# Minibinder replacements against a DUF2442 domain-containing protein

The target is a DUF2442 domain-containing protein from Limosilactobacillus mucosae.

Target sequence: MEWQEVHQCMADKTAVKYKCCARSFAIHGIEDVPFMTRYIDLVPCHIDYTGHVVDIDDSEVHIAWPNNIEPINIEEYDQGW

Starting binder sequence: SPAEDLAIFLIRLKKESMKAFDEYLRKPKNKKRIINAYEELKAEGDNPDAAESMGKAVSRALSN

Computed backbone of the complex, before any changes:
Amino acid sequence: MEWQEVHQCMADKTAVKYKCCARSFAIHGIEDVPFMTRYIDLVPCHIDYTGHVVDIDDSEVHIAWPNNIEPINIEEYDQGW
Amino acid sequence: SPAEDLAIFLIRLKKESMKAFDEYLRKPKNKKRIINAYEELKAEGDNPDAAESMGKAVSRALSN
């Protein structure tokens, strides 16, 4: 993802996942560290049928950069063009 | 992986400023994230250099 998309997902409560995995996460925060690029705090979450965060587990905090994650894709459907 | 990316992040942070590196390691949230990343790198075993680097960061964090 790009940082603009990360901020949008955090504001919209759109759940994300690591590209390698299916587990859903909520964007819990963005950390600024001197001299370094920003990174993202993720917490496990449940999602609704539209892919929005419903519930979180903030006892388990994970780290990500924008290139590690993508928005949850609820369902692919082929309706044709 | 995120754990390997954290290892690179810590190497860069230390290179930029030892003071900022030590301040980062003092925060309990960061100690926990570093320990967890170290355990993941050891368990996966596919990047021994990252695991070694993270292990040094863990040792320094626990001494902070």

Every structure and change in binding described here is computed, not measured.

## Trial 1: K29F

The binder's K29, in helix 3, forms salt bridges with the target's E31 and D41. With K29F in place, predicted binding falls.

The variant has no reliably placed complex. Phenylalanine cannot pair with carboxylates, so the loss of charge is a likely cause. The starting sequence remains the working design.

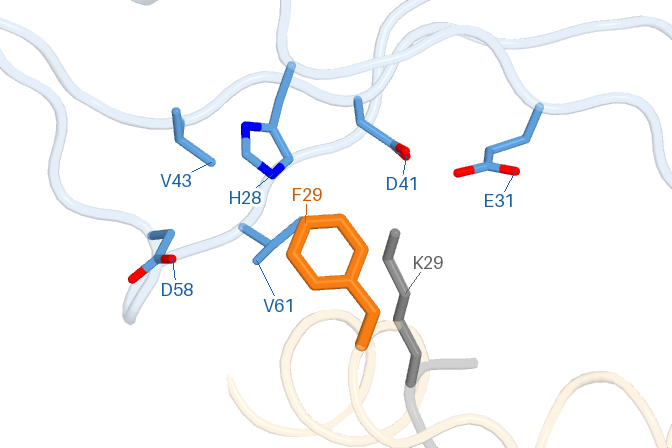
K29F near the target's E31 and D41, with the old side chain gray, the new one orange and target residues blue. The close-ups each come from a single predicted structure, whose polar contacts are dashed; only those that persist from model to model count as bonds in the text.

## Trial 2: R33D

The binder's R33, also in helix 3, lies against the target's Y39 and pairs with its D41. Under the R33D variant, interaction with the target is predicted to be roughly unaffected.

The binder docks differently, however, and D33 makes no lasting contact. The level result therefore says little about whether the original arrangement tolerates an acid here. The replacement is not kept.

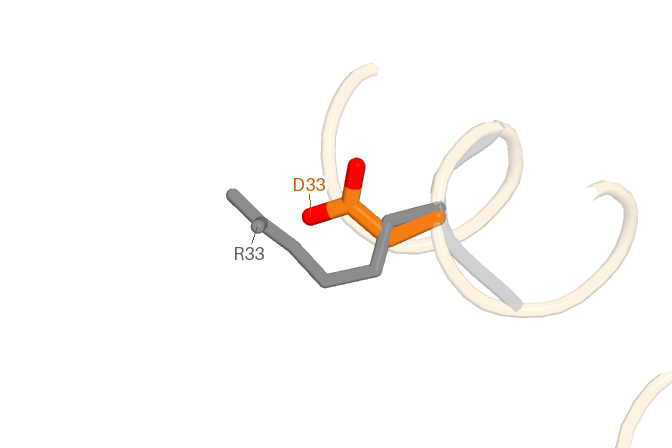
R33D, with the old binder laid onto the new pose and no target residue close enough to draw.

## Trial 3: D5L

In helix 1, the binder's D5 rests on the target's W65 and hydrogen-bonds to its N68. The D5L variant is predicted to bind the target far better.

L5 packs against N68, and other contacts adjust. The binder's F9 reaches the target's I63, while R33 leaves the target's Y39 and gains a salt bridge to E31 and a hydrogen bond to the H62 backbone. Leucine favors helices and costs less to shield from water than aspartate, which may help the binder settle. This variant becomes the working design.

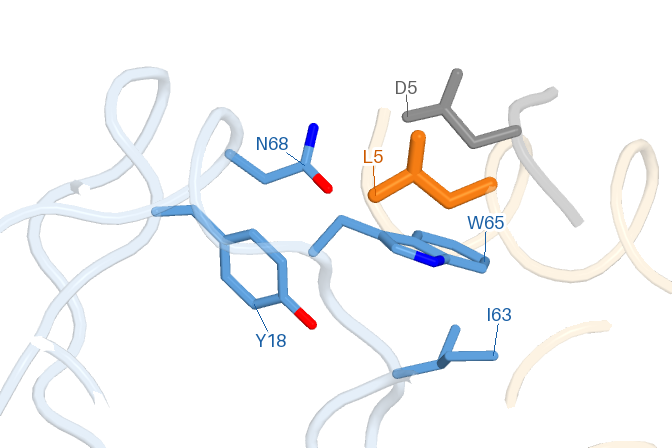
D5L among the target's Y18, I63, W65 and N68.

## Trial 4: L5E+F9A+R33K

The binder's L5 touches the target's N68, and F9 sits among the target's V33, M36, Y39, I63 and W65. R33 pairs with the target's E31 and D41, touches V61 and bonds to the H62 backbone. With L5E+F9A+R33K in place, predicted binding falls sharply.

The binder adopts another pose, in which none of the new residues holds a contact. Lost hydrophobic surface is a plausible cause, but the replacements cannot be judged separately here.

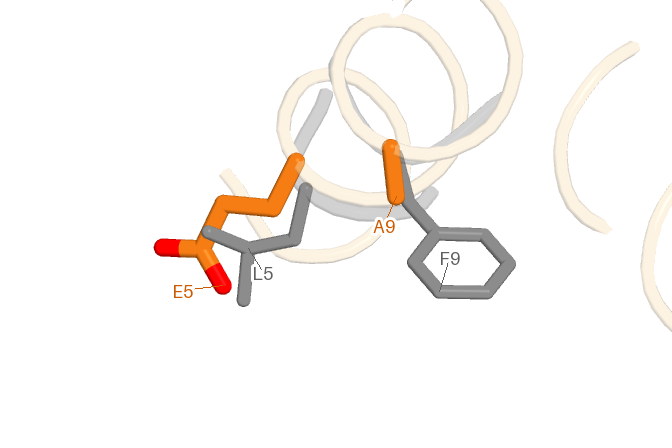
F9A and L5E, with the old binder laid onto the new pose and no target residue within drawing range.

## Trial 5: E16V+Y24L+R33Y

The binder's E16 lies against the target's F35. Y24, in helix 2, touches the target's V33 and Y39 and hydrogen-bonds to the latter, while R33 engages the acidic pair, E31 and D41. Under E16V+Y24L+R33Y, interaction is predicted to be strongly disfavored.

No dependable pose emerges. Losing the tyrosine hydroxyl, the arginine charge or the reach of glutamate could each contribute.

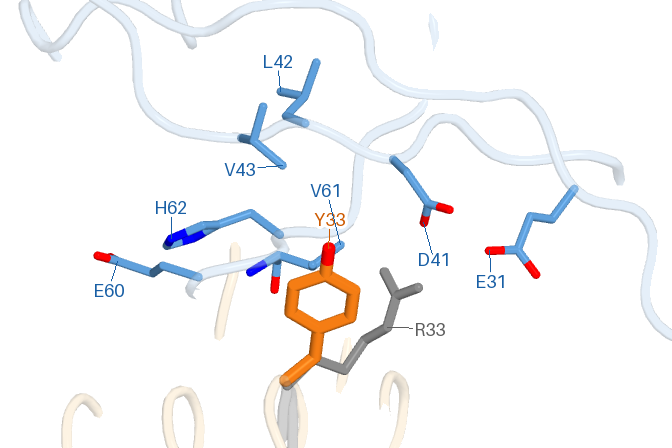
R33Y laid onto the earlier design's pose, near the target's E31, D41, V61 and H62.

## Trial 6: R12P+A20G+R33H

The binder's R12 rests on the target's M36 and A20 on its F35, while R33 makes its salt bridges. The R12P+A20G+R33H variant is expected to bind much worse.

Its position on the target is uncertain. Proline and glycine both tend to destabilize helices, and histidine is short and usually neutral, so the fold and the charge pairing may both suffer.

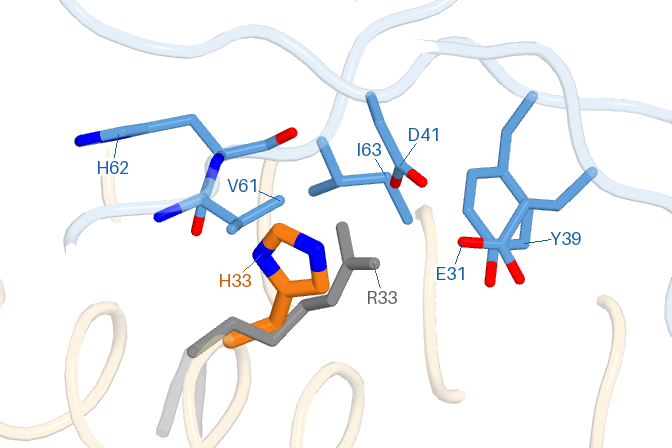
R33H laid onto the earlier design's pose, near the target's E31, Y39 and D41.

## Trial 7: E16V+R33V+E40S

The binder's E16 touches the target's F35, R33 meets the acidic pair, and E40 sits near a like charge, the target's E60. With E16V+R33V+E40S in place, computed binding drops steeply.

The pose shifts, and none of the new side chains keeps a contact. The binder's F9 and L13 lose the target's V33, and R12 loses M36. Any relief of repulsion at position 40 seems to be outweighed.

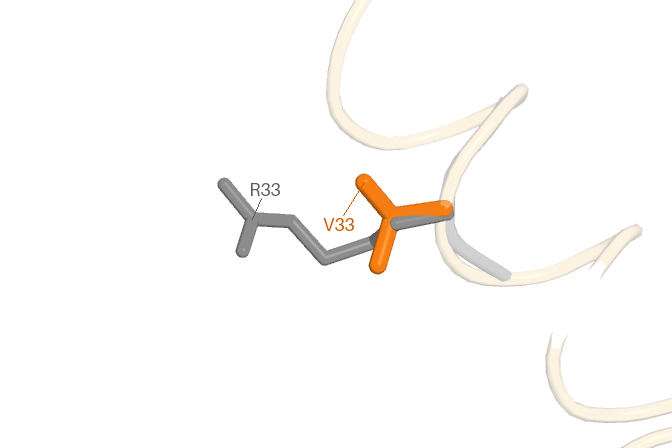
R33V, with the old binder laid onto the new pose and no target residue near enough to show.

## Trial 8: F9A

The binder's F9 fills the space between the target's V33, M36, Y39, I63 and W65. Under F9A alone, interaction is predicted to be heavily disfavored.

A9 only grazes M36. The binder's R12 and L13 lose that methionine, and L13 also loses V33. New contacts, from L5 to the target's W65, L13 to F35 and Y24 to M36, do not compensate. The ring appears to anchor helix 1 in a way that a methyl group cannot.

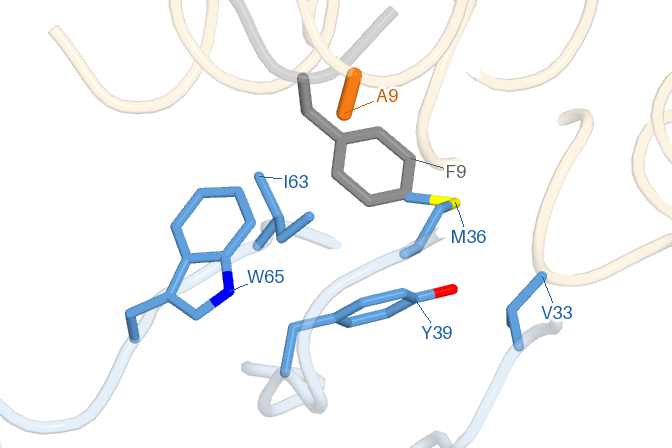
F9A among the target's V33, M36, Y39, I63 and W65.

## Trial 9: R33K

Besides pairing with the target's E31 and D41, the binder's R33 contacts V61 and the H62 backbone. The R33K variant is predicted to bind far worse.

The binder docks another way, leaving K33 without a stable partner. Lysine keeps the charge but offers fewer hydrogen-bond donors than arginine, and in this sequence that may be too little to hold helix 3 in place.

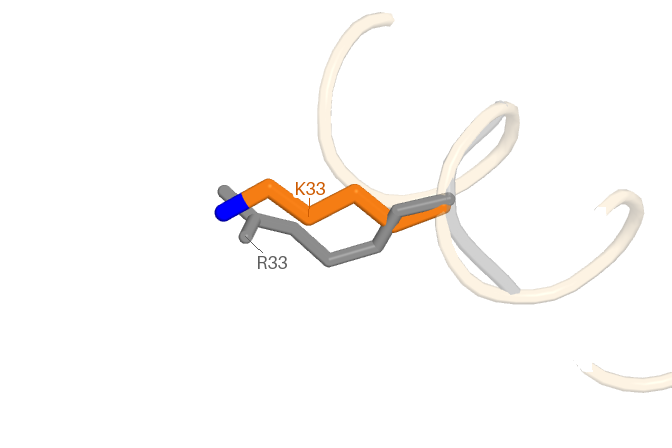
R33K, with the old binder laid onto the new pose and no target residue close enough to draw.

## Trial 10: E16D

The binder's E16, at the end of helix 1, leans on the target's F35. With E16D in place, predicted binding falls a long way.

The pose changes, and D16 holds no contact. Aspartate keeps the charge but is one methylene shorter and less suited to helices, so reach or local structure may matter.

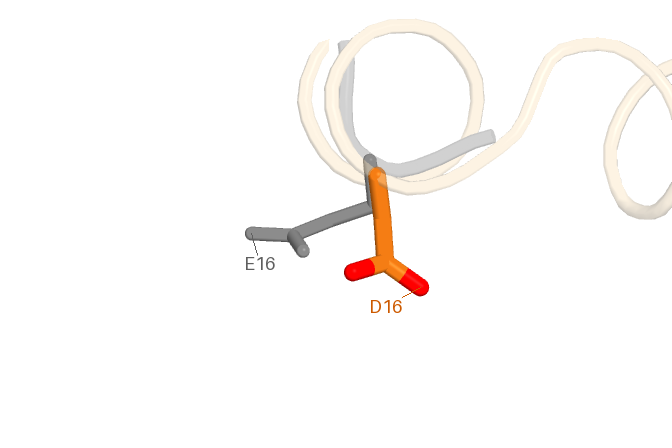
E16D, with the old binder laid onto the new pose and no target residue within drawing range.

## Trial 11: L5D+R12Y+A20K

The binder's L5, R12 and A20 touch the target's N68, M36 and F35, respectively. Under L5D+R12Y+A20K, interaction is expected to be strongly disfavored.

In the altered pose, Y12 meets the target's I63, while D5 and K20 find no regular partner. L5D undoes the replacement from trial 3 and probably contributes, though the other changes may too.

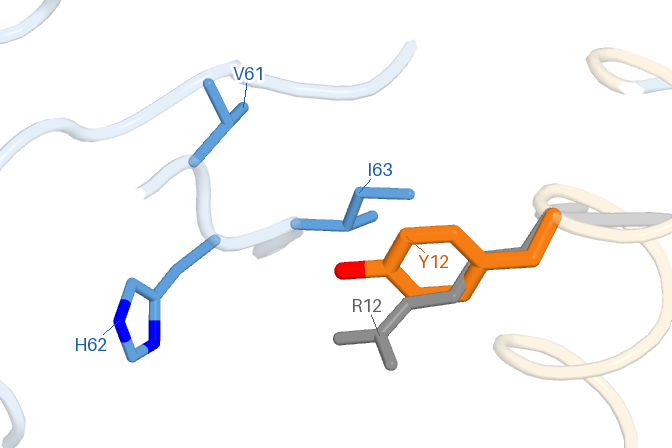
R12Y, with the old binder laid onto the new pose, near the target's V61, H62 and I63.

## Trial 12: P2Q+F9M+R33L

The binder's P2 rests on the target's Y18 and C21, F9 occupies the hydrophobic patch, and R33 pairs with E31 and D41. The P2Q+F9M+R33L variant is expected to bind much worse.

The binder reorients, and none of these positions stays in contact. Methionine lacks the flat ring and leucine lacks the charge, but their separate effects are unknown.

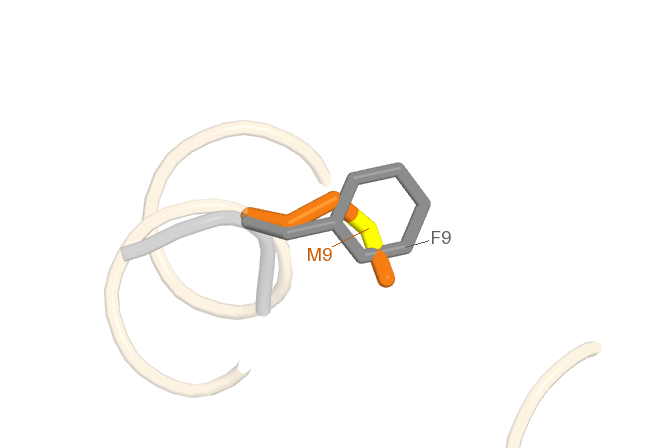
F9M, with the old binder laid onto the new pose and no target residue near enough to show.

## Trial 13: P2M+E16L+R33M

The binder's P2 meets the target's Y18 and C21, E16 meets F35, and R33 meets the acidic pair. With P2M+E16L+R33M in place, modelled binding falls sharply.

The docking changes, and the new hydrophobic side chains make no consistent contacts. Extra nonpolar surface does not seem to substitute for the interactions removed.

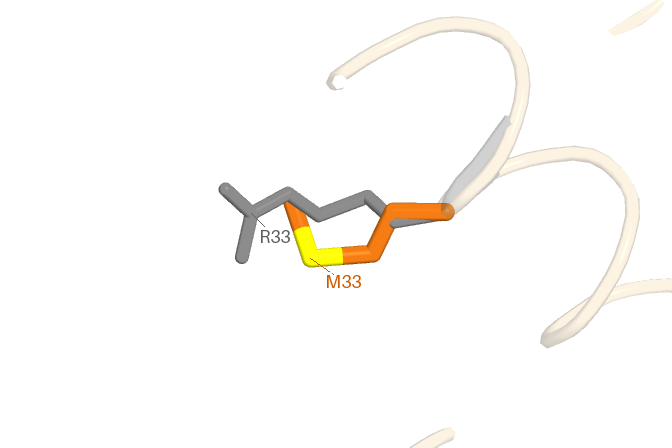
R33M, with the old binder laid onto the new pose and no target residue close enough to draw.

## Trial 14: E16M

The binder's E16 lies against the ring of the target's F35. Under E16M, interaction is predicted to be strongly disfavored.

No trustworthy pose is found. Methionine might seem a natural partner for that ring, and the contacts do not explain the loss. Taken with E16D, it suggests that both the length and the polar end of glutamate matter.

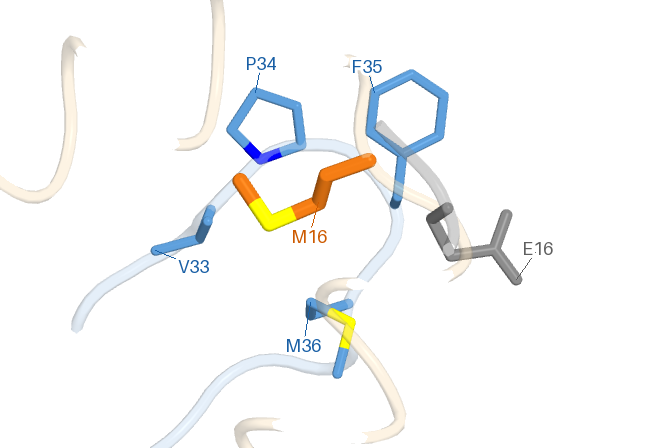
E16M laid onto the earlier design's pose, beside the target's V33, P34, F35 and M36.

## Trial 15: P28E+R33K+N36W

In helix 3, the binder's P28 has no regular target contact, R33 pairs with the target's E31 and D41, and N36 just brushes S59 and E60. The P28E+R33K+N36W variant is predicted to bind better.

W36 packs against the target's E60 and H62. K33 keeps the salt bridges, hydrogen-bonds to Y39 and touches V61 and I63. The binder's E28 makes no lasting contact, and its E40 no longer sits close to the target's E60.

R33K alone was predicted to be very damaging, so its companions evidently change what position 33 can accept. The broad tryptophan ring may steady helix 3, but neither N36W nor P28E is tested alone. All three replacements enter the working design.

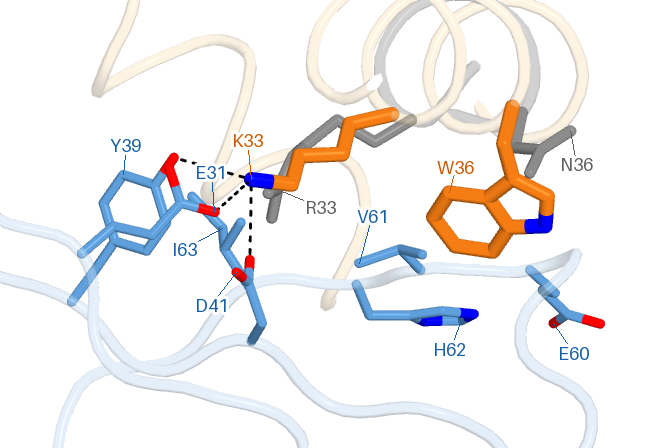
R33K and N36W near the target's E31, Y39, D41, E60 and H62.

## Trial 16: L5E+F9A+E39K

The binder's L5 touches the target's N68 and F9 fills the hydrophobic patch, while the binder's E39 has no steady partner. With L5E+F9A+E39K in place, predicted binding drops steeply.

The complex cannot be placed with confidence. F9A alone caused a large predicted loss earlier and may be enough to explain this one.

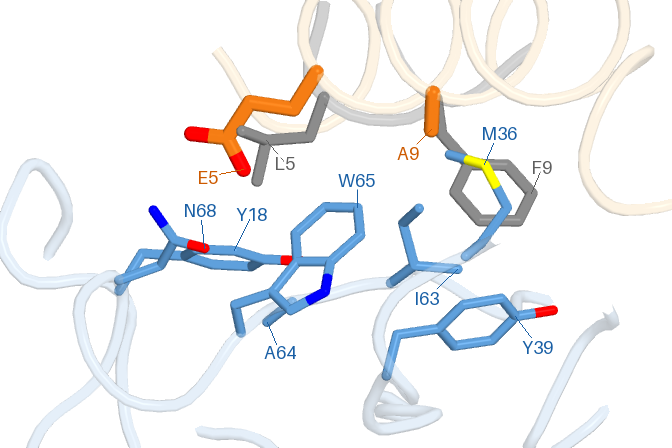
F9A and L5E laid onto the earlier design's pose, near the target's M36, Y39, I63, W65 and N68.

## Trial 17: A37S

The binder's A37, in helix 3, makes no persistent contact with the target. Under A37S, interaction is predicted to be heavily disfavored.

There is no reliable pose, and contacts offer no explanation. Serine is more polar and less helix-favoring than alanine, so it may disturb the helix that carries K33 and W36.

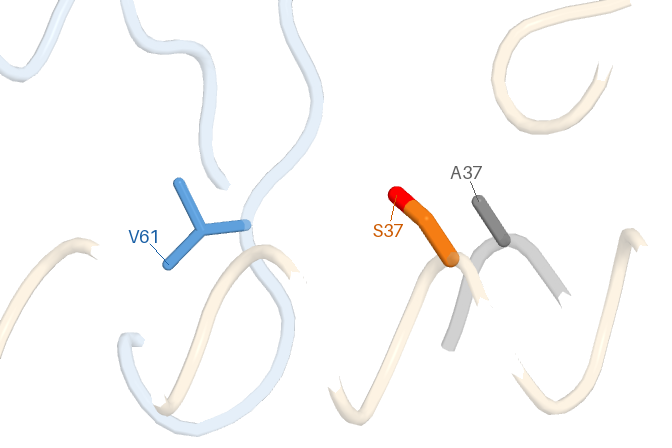
A37S laid onto the earlier design's pose, beside the target's V61.

## The final design

The best design is the one from trial 15, carrying D5L+P28E+R33K+N36W. It is predicted to bind far better than the starting sequence, and its interface is modelled with confidence.

Final binder sequence: SPAELLAIFLIRLKKESMKAFDEYLRKEKNKKKIIWAYEELKAEGDNPDAAESMGKAVSRALSN

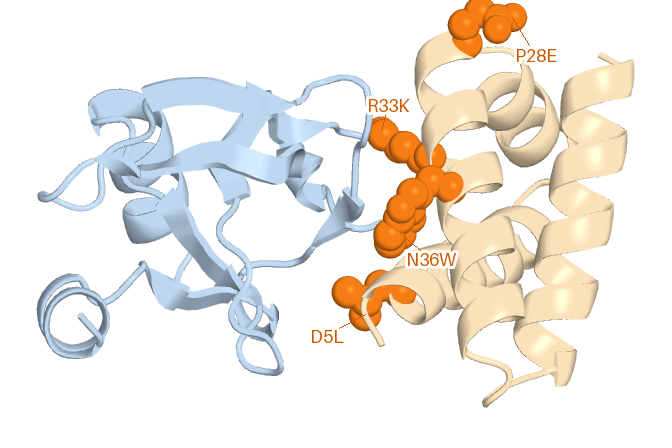
The whole final complex, with the target pale blue, the binder pale orange and side chains that differ from the start as orange spheres.

## What this target wants from a binder

The predictions favor a large hydrophobic side chain, here phenylalanine, at binder position 9, set among the target's V33, M36, Y39, I63 and W65. The binder's L6, R12, L13 and Y24 surround it, with Y24 also hydrogen-bonding to the target's Y39. Leucine is preferred to aspartate at position 5, beside the target's N68. The binder's E16, S17 and A20 cover the target's F35, and glutamate is the best residue tried at position 16.

On helix 3, the predictions favor positive side chains at positions 29 and 33, facing the target's E31 and D41. At position 33, arginine is preferred until P28E and N36W accompany the lysine. In that combination, the binder's W36 extends the interface over the target's E60 and H62.

The predictions argue against shrinking F9, removing the charge at K29, shortening E16 or swapping it for a hydrophobic residue, and putting serine at position 37. Even a conservative replacement can upset the modelled pose, so each needs to be judged in the sequence that will carry it.